# Mutating a nanobody against a minor tail protein

The surface this nanobody covered on its target, a minor tail protein, was made largely of beta strands. They offered exposed backbone for hydrogen bonding and a hydrophobic patch bordered by charged side chains. Every structure and every effect on binding described here came from computation, with no experiment behind it.

Target sequence: MTVTVTVIVLEEGVRRELEFTGIMSNGVEFNPKTGTLTLWEEKGKLLNSRWVVPFVSHYNVTDELQW

Starting nanobody: EVQLVESGGGVVQPGGSLRLSCAASGFTFSKSLLYWYRQAAGIERELIASISRGGGTVYVKSVKGRFTISRDNSENTMYLQMNSLRAEDTGLYYCAKDEYDDEDGEYYVLADIKYWGQGTLVTVSS

Backbone model:
């Protein structure tokens, strides 16, 4: 089961909105003390493959349809 | 020596399409996180998309649904398919790589970029 994660990054006043796909539904981990979001990719690719996203101010998770 | 060479830029009308290529050498392409950035006149380069060694992708909202990043590890080439182009997409497009090999599968988004191509110009005008 995978999810799409939309992430708002605010770095030094610059706002970026990023969209990650193929993220494991149980693989979204946010650290509010550091503002870092870790997004684990779908199993069956590289084991332990993950995105590390800094300066996260907001994020939203949406289920993906699988076929 | 790391080399990144972009190609495929040109002049198109709004609504048009272009496909950019980034030919890469001097590193293990299949193990690398790769990026596309663009730079409009008078502003800093901005991230537009990234692709992990396993084929996972990220896009900025302004291009999501219109641009598709992909890679062909057998040809050491990354691509950016750009559809529904708008005037605001005009700029110099760079492929990019940070200094890390992705041996542990950890991809630092917005990491400092160490290697840049020379860029390929995309002009969207009516």
């Amino acid at each position: 089961m995978t999810v799409t994660v939309t992430v708002i990054v605010l770095e030094e006043g610059v706002r970026r909105e990023l969209e990650f796909t193929g993220i494991m539904s149980n693989g979204v981990e946010f650290n509010p003390k550091t503002g870092t979001l870790t997004l684990w990719e779908e199993k069956g690719k590289l084991l332990n493959s993950r995105w590390v996203v800094p300066f996260v101010s907001h994020y939203n998770v949406t289920d993906e349809l699988q076929w | 020596e790391v080399q990144l060479v972009e190609s495929g830029g040109g002049v198109v009308q709004p609504g048009g399409s272009l496909r950019l290529s980034c030919a890469a050498s001097g590193f293990t392409f299949s193990k690398s996180l790769l990026y596309w950035y663009r730079q409009a006149a008078g502003i800093e380069r901005e991230l537009i998309a990234s692709i992990s060694r396993g084929g996972g992708t990220v896009y900025v909202k302004s291009v999501k649904g219109r641009f598709t990043i992909s890679r062909d590890n057998s040809e050491n080439t990354m691509y950016l398919q750009m559809n529904s182009l708008r005037a605001e997409d005009t700029g110099l497009y760079y492929c990019a790589k940070d200094e890390y090999d992705d041996e542990d599968g950890e991809y630092y988004v917005l990491a400092d970029i160490k290697y840049w191509g020379q860029g390929t110009l995309v002009t969207v005008s009516s």

Numbering runs sequentially along each chain, without an antibody scheme. At the start, the nanobody's L33 in CDR1, S50, S52 and V58 in CDR2, and Y107 and V109 in CDR3 surrounded target W51. The CDR3 backbone paired with target R50 and V52, while framework residues K61 and K64 formed salt bridges to target E17 and E19. A script chose the mutations, and each candidate was built from the running best and compared with it.

## G54F and V109L

Nanobody G54 in CDR2 had no stable contact. V109 rested against target F20, W51 and V53 and shared a backbone hydrogen bond with V52.

Predicted affinity rose, and both mutations were carried forward. F54 reached target loop residues K43, G44, L47 and S49, while L109 kept F20 and the backbone bond. The newly covered loop probably helped, although this candidate could not separate the two mutations.

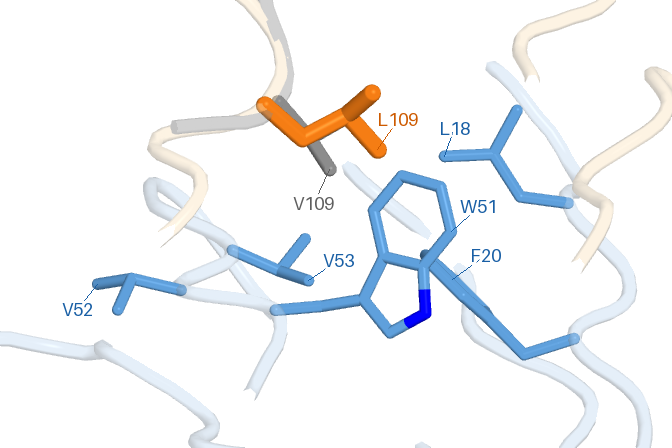
V109L is shown near target F20, W51 and V53, with the old side chain gray, the new one orange and target residues blue. Only one of the repeated predictions is pictured each time, with dashes for its possible hydrogen bonds; only those that persist from model to model count as bonds in the text.

## V58K and L109M

Nanobody V58 sat against target L18, F20 and W51, and L109 also touched F20.

The modelled interface deteriorated sharply, and no reliable pose emerged. Pushing a charged lysine into a hydrophobic patch was a plausible cause, but the methionine may have contributed.

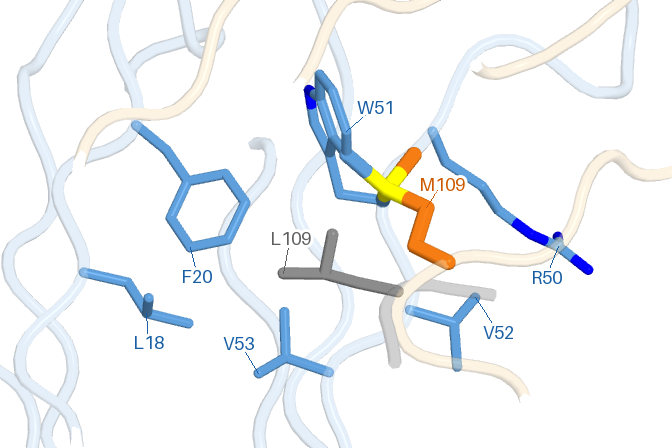
L109M is shown with target L18, F20, W51 and V53.

## L33Y and G105W

Nanobody L33 touched target W51, while G105 in CDR3 hydrogen-bonded through its backbone to target S49 and R50.

Predicted affinity was about the same, so the running best stood. Y33 kept W51 and added hydrogen bonds to target E41 and S49, and nanobody T57 gained one to target T21. However, W105 kept only the R50 bond, and nanobody Y107 lost W51. Gains and losses may have cancelled.

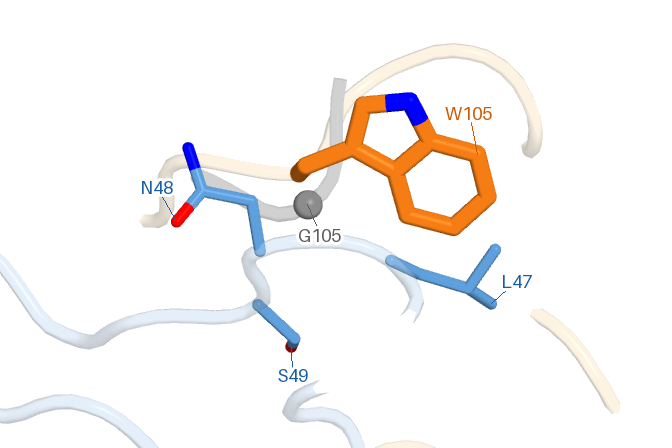
G105W appears beside target L47, N48 and S49.

## L109Y

Nanobody L109 leaned on target F20 and paired with the backbone of V52.

The candidate roughly matched the running best in silico and was not kept. Tyrosine gave up both interactions and lay against target V52 and P54, apparently an even trade.

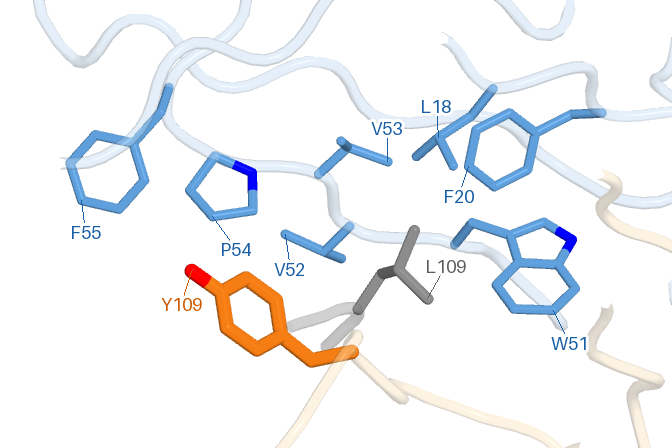
L109Y is shown with target F20, V52 and P54.

## G105S

Having no side chain, nanobody G105 held target S49 and R50 through its backbone alone.

The modelled interface improved, and S105 joined the running best. Only the R50 backbone bond remained, so the contacts did not explain the gain. Serine is less flexible than glycine and may have steadied CDR3.

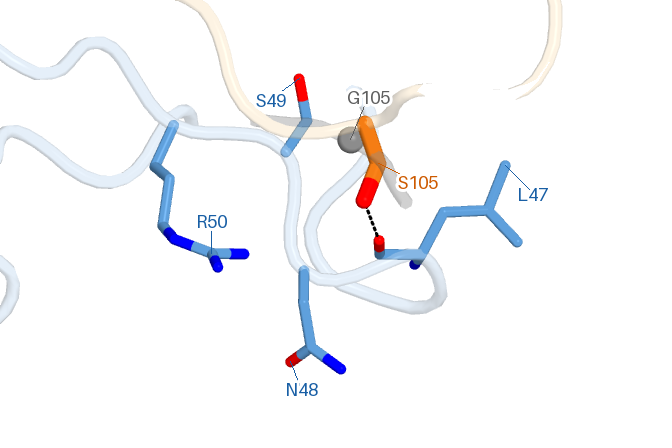
G105S appears alongside target N48, S49 and R50.

## F54Y and L109V

Nanobody F54 covered target K43, G44, L47 and S49, and the L109 side chain met target F20.

This pair underperformed in silico. Y54 touched the same loop residues, and valine added packing with target W51, V52 and V53. The contacts offered no clear cause, a reminder that touching more residues need not mean a better fit.

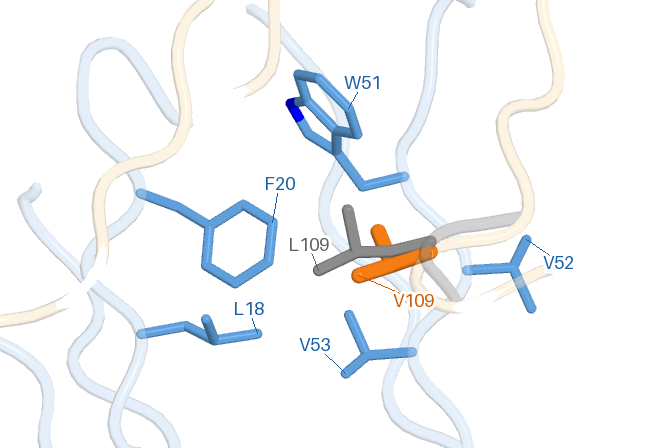
L109V is shown among target F20, W51, V52 and V53.

## S50H and L110T

Nanobody S50 lay against target W51, while L110 in CDR3 only grazed target V9, E11 and R16.

Predicted affinity fell steeply. H50 still met W51, and T110 brushed target E11 and P54. Histidine may have crowded the tryptophan, or threonine may have supplied too little hydrophobic surface.

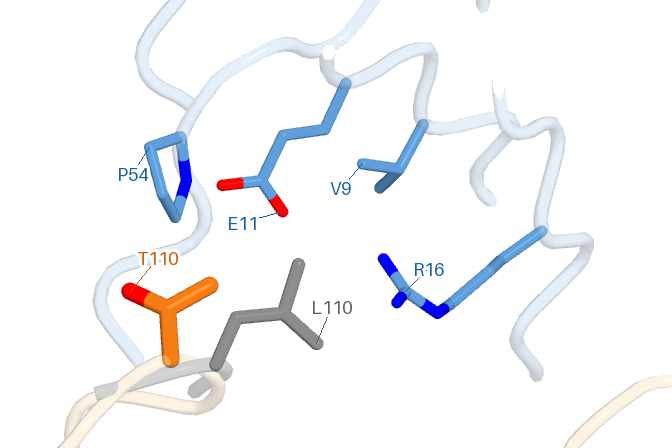
L110T appears with target V9, E11, R16 and P54.

## S105W and L109W

Nanobody S105 and L109 made backbone bonds to target R50 and V52 respectively, and L109 also touched F20.

The modelled interface deteriorated. W105 kept its bond and reached target L47. W109 spread across target V9, R16, L18, F20 and V53 but lost its backbone bond, and nanobody S50 came away from target W51. The bulky rings may have gained surface at the expense of close pairing.

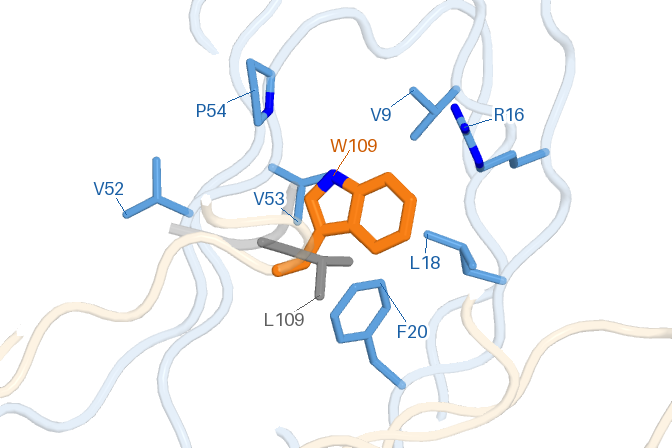
L109W is shown with target V9, R16, L18, F20 and V53.

## E106W

Nanobody E106 in CDR3 lay along target R50 and V52, forming a salt bridge with the arginine.

Predicted affinity hardly moved, and glutamate stayed. Tryptophan lost the salt bridge and V52 but still rested on R50, while nanobody L109 gained target W51. Aromatic rings pair well with arginine, which may have offset the lost charge.

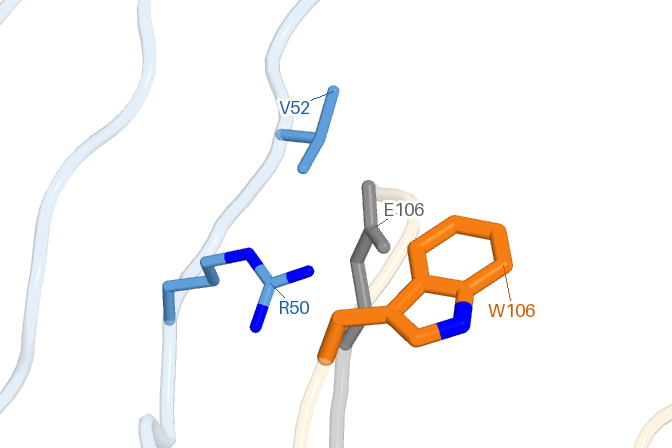
E106W appears next to target R50 and V52.

## T57P and Y108R

In the running best, T57 in CDR2 hydrogen-bonded to target T21, including backbone to backbone. Y108 in CDR3 rested on target V52.

This candidate outperformed in silico by a wide margin and became the running best. P57 only skimmed target E19, F20 and T21, and R108 scarcely reached V52. Elsewhere, nanobody D104 gained a backbone hydrogen bond to target R50, and Y107 gained packing and a hydrogen bond with target S49. The benefit may have been indirect, perhaps from proline stiffening CDR2 or arginine offsetting the acidic CDR3, but neither mutation was tested alone.

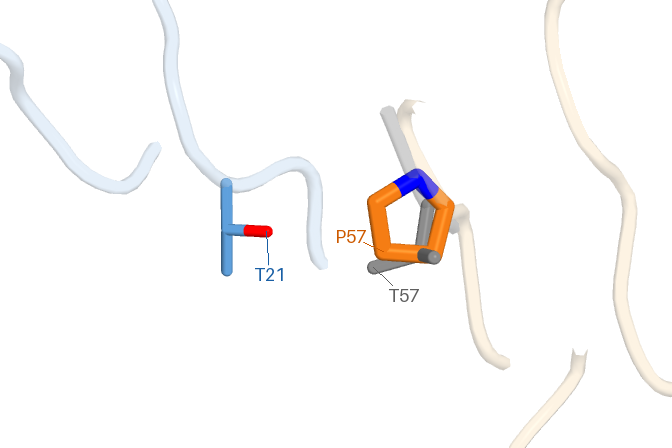
T57P is shown beside target T21.

## L110I

By now, nanobody L110 had settled against target R16 and P54.

Predicted affinity fell. Isoleucine retained only P54, and the neighbouring L109 exchanged target V53 for L18. Since the two side chains are isomers, shape was the likely issue: branching nearer the backbone may have kept isoleucine from R16.

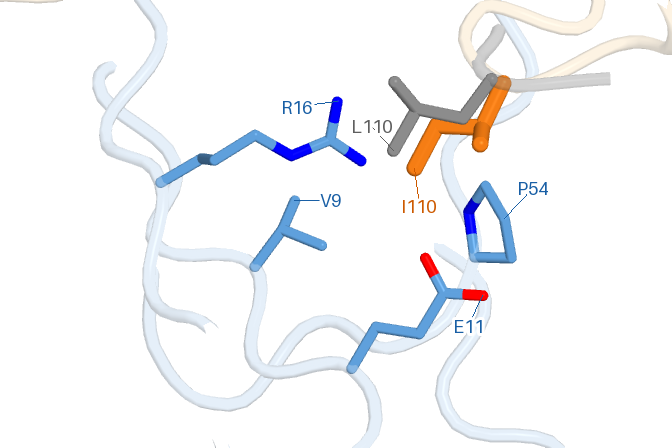
L110I appears with target V9, E11, R16 and P54.

## S52G

Nanobody S52 hydrogen-bonded to target E41 while nestling against W51.

The modelled interface deteriorated badly. Glycine lost the hydrogen bond and most contact with W51. Nanobody F54 also lost target K43, D104 lost its bond to R50, and Y107 stopped packing against S49. The serine probably helped seat both CDR2 and CDR3.

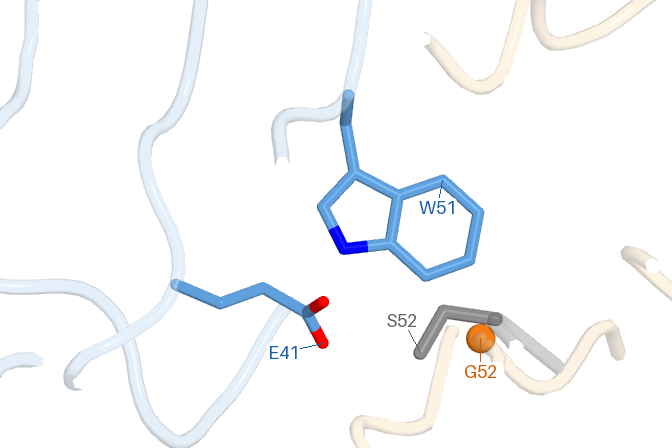
S52G is shown with target E41 and W51.

## S105R

Nanobody S105 now touched target S49 in addition to its backbone bond with R50.

The arginine variant underperformed in silico. It preserved the bond but met target L47 in place of S49, and nanobody Y107 also lost its packing against S49. A small side chain seemed to fit this corner better.

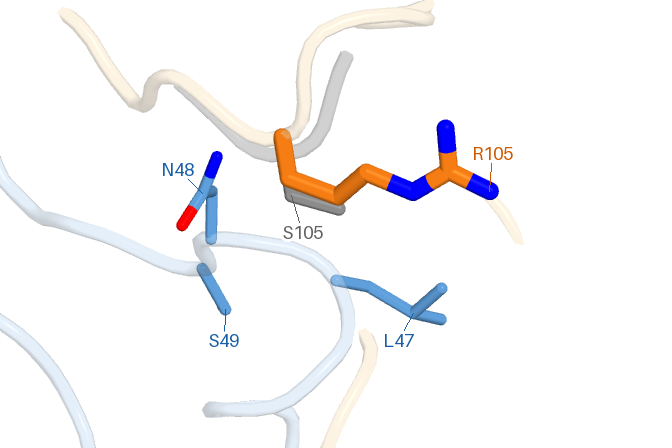
S105R appears near target L47, N48 and S49.

## F54S and Y107W

Nanobody F54 covered the target loop around K43 and L47. Y107 contacted target S49, R50 and W51, with a hydrogen bond to S49 and backbone bonds to R50 and V52.

A large fall in predicted affinity followed. S54 traded loop packing for hydrogen bonds to target E41 and S49. W107 retained only W51 and the V52 bond, while nanobody D104 and L109 lost their backbone bonds and L109 left target F20. Either mutation could have loosened the interface.

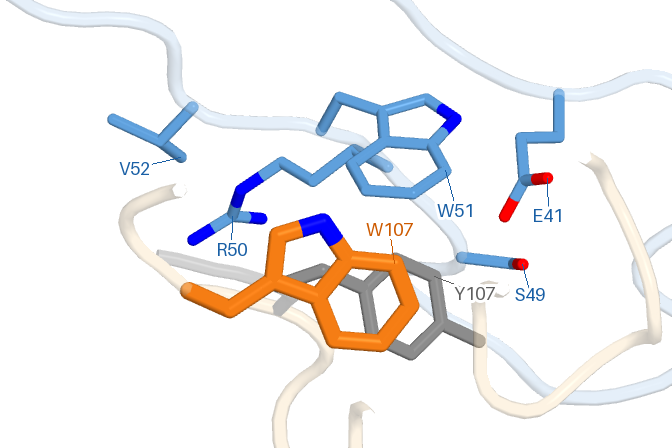
Y107W is shown with target S49, R50, W51 and V52.

## S52N

The small nanobody S52 side chain linked to target E41 right beside W51.

The candidate underperformed heavily in silico. Asparagine kept both contacts, and the nanobody's own L47 gained target R16. Yet nanobody S50 lost target W51, F54 lost target L47, and D104 lost its R50 bond. Accommodating the larger amide probably displaced its neighbours.

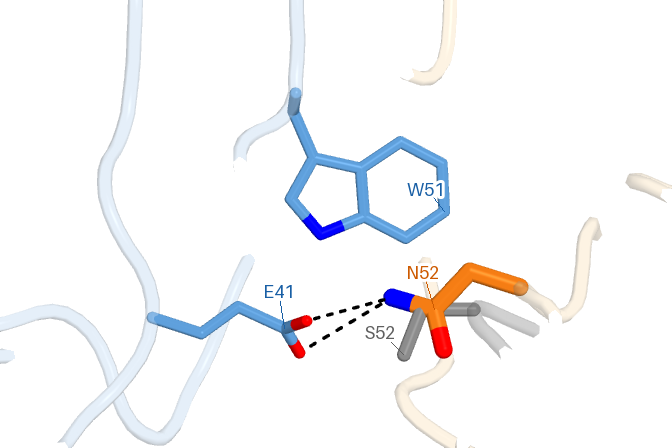
S52N appears beside target E41 and W51.

## S52L and S105T

Nanobody S52 engaged target E41 and W51, and S105 engaged target S49 and R50.

Predicted affinity fell far below that of the running best. Leucine touched both E41 and W51 but could not supply the hydrogen bond. T105 made only glancing contacts, and nanobody D104 and Y107 lost their bonds to target R50 and S49. A greasy side chain against glutamate was a likely liability, though threonine's share remained unknown.

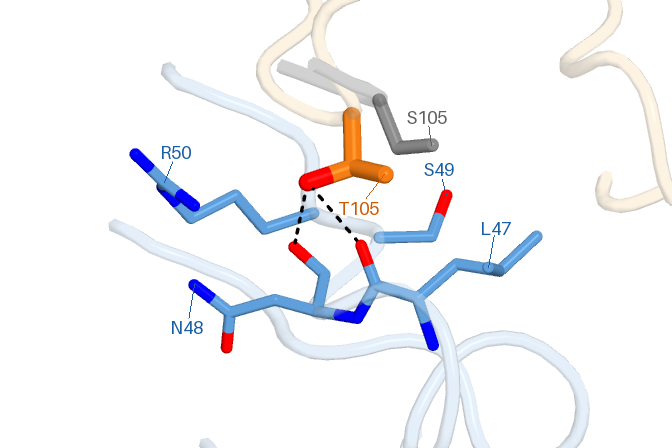
S105T is shown with target N48, S49 and R50.

## F54I

The ring of nanobody F54 spanned target K43, G44, L47 and S49.

With isoleucine, the modelled interface deteriorated greatly. The side chain left those residues for target E41, and a new backbone bond from nanobody D104 to target N48 did not compensate. Hydrophobicity alone seemed insufficient without the ring's reach and flat face.

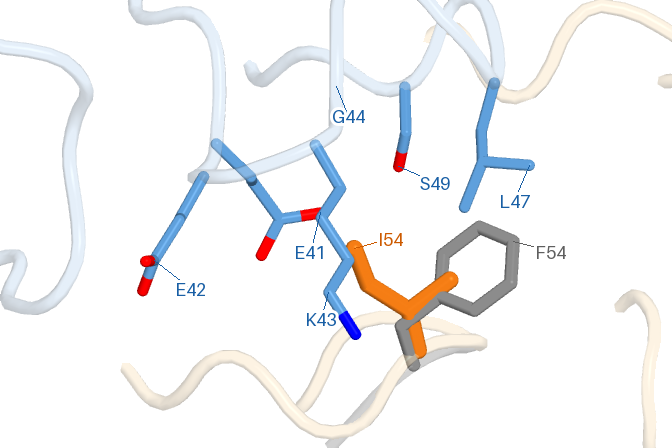
F54I appears with target E41, K43, G44, L47 and S49.

## E106D and L110E

Nanobody E106 touched target V52 and formed a salt bridge with R50, while L110 lay against target R16 and P54.

This pair underperformed severely in silico. The shorter aspartate lost its salt bridge, and E110 swapped its packing for a salt bridge to R16. Nanobody D104 lost its R50 bond, and Y107 let go of target S49. The new charge pair apparently could not repay a loosened CDR3.

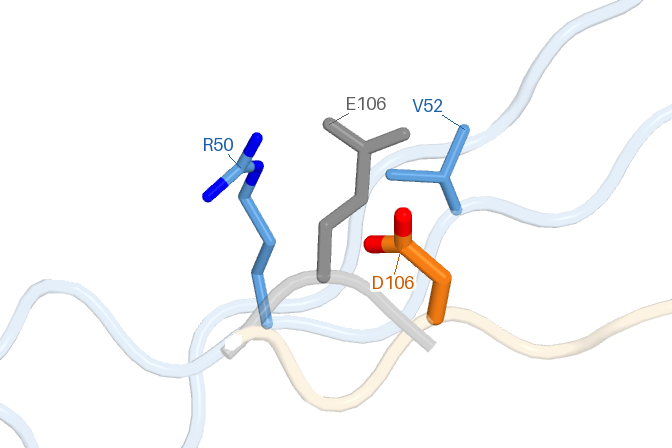
E106D is shown near target R50 and V52, with the old binder laid onto the new pose.

## F54H

Nanobody F54 presented a nonpolar ring to target K43, G44, L47 and S49.

Predicted affinity fell. Histidine kept K43 and G44 and hydrogen-bonded to S49, but lost L47. Nanobody D104's bond to target R50 and Y107's packing against S49 also disappeared. A smaller, polar ring seemed only a partial substitute, though it cost less than isoleucine.

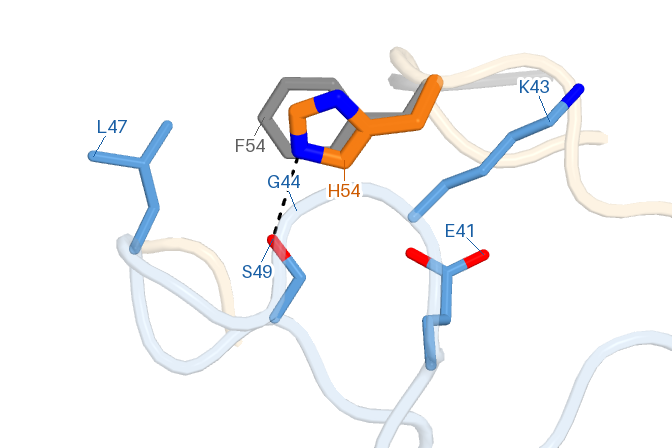
F54H appears with target K43, G44, L47 and S49.

## The final design

The best design combined G54F, T57P, G105S, Y108R and V109L. It far outperformed the starting nanobody in silico, and its interface was predicted with confidence.

Final nanobody: EVQLVESGGGVVQPGGSLRLSCAASGFTFSKSLLYWYRQAAGIERELIASISRFGGPVYVKSVKGRFTISRDNSENTMYLQMNSLRAEDTGLYYCAKDEYDDEDSEYRLLADIKYWGQGTLVTVSS

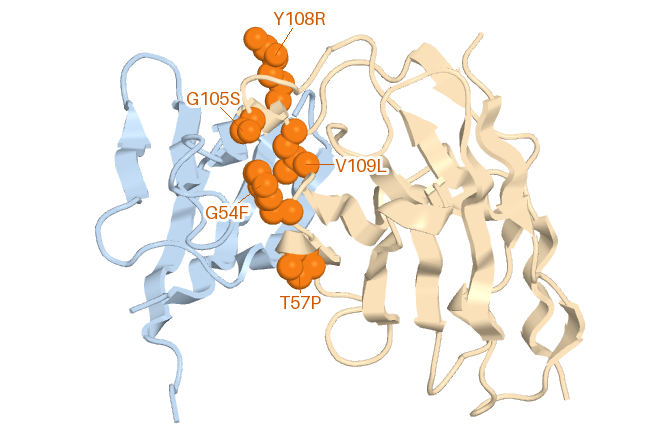
The final complex has the target in pale blue, the nanobody in pale orange and the side chains that differ from the start as orange spheres.

## What this target wants from a binder

The predictions favored a binder that enclosed target W51 and the nearby L18 and F20, using hydrophobic or aromatic side chains at nanobody positions 33, 58, 107 and 109 and a small serine at 50. Backbone pairing with target E17, E19, R50 and V52 framed that core. Nanobody K61, K64 and E106 supplied salt bridges, although the lysines were never varied and tryptophan did about as well at 106, as did tyrosine at 109.

The clearest predicted preferences on the nanobody were serine at 52, small and able to bond with target E41; phenylalanine at 54, covering the target loop; serine at 105; and leucine at 110, reaching target R16 and P54. P57 and R108 were favored as a pair despite little direct contact.

The models argued against shrinking or enlarging nanobody position 52, using isoleucine or histidine at 54, and placing arginine at 105 or isoleucine at 110. Charge at 58 or 110 also looked risky, though only paired mutations tested it. Extra contacts tended to bring no predicted benefit when they cost CDR3 its close fit along target S49 to V52.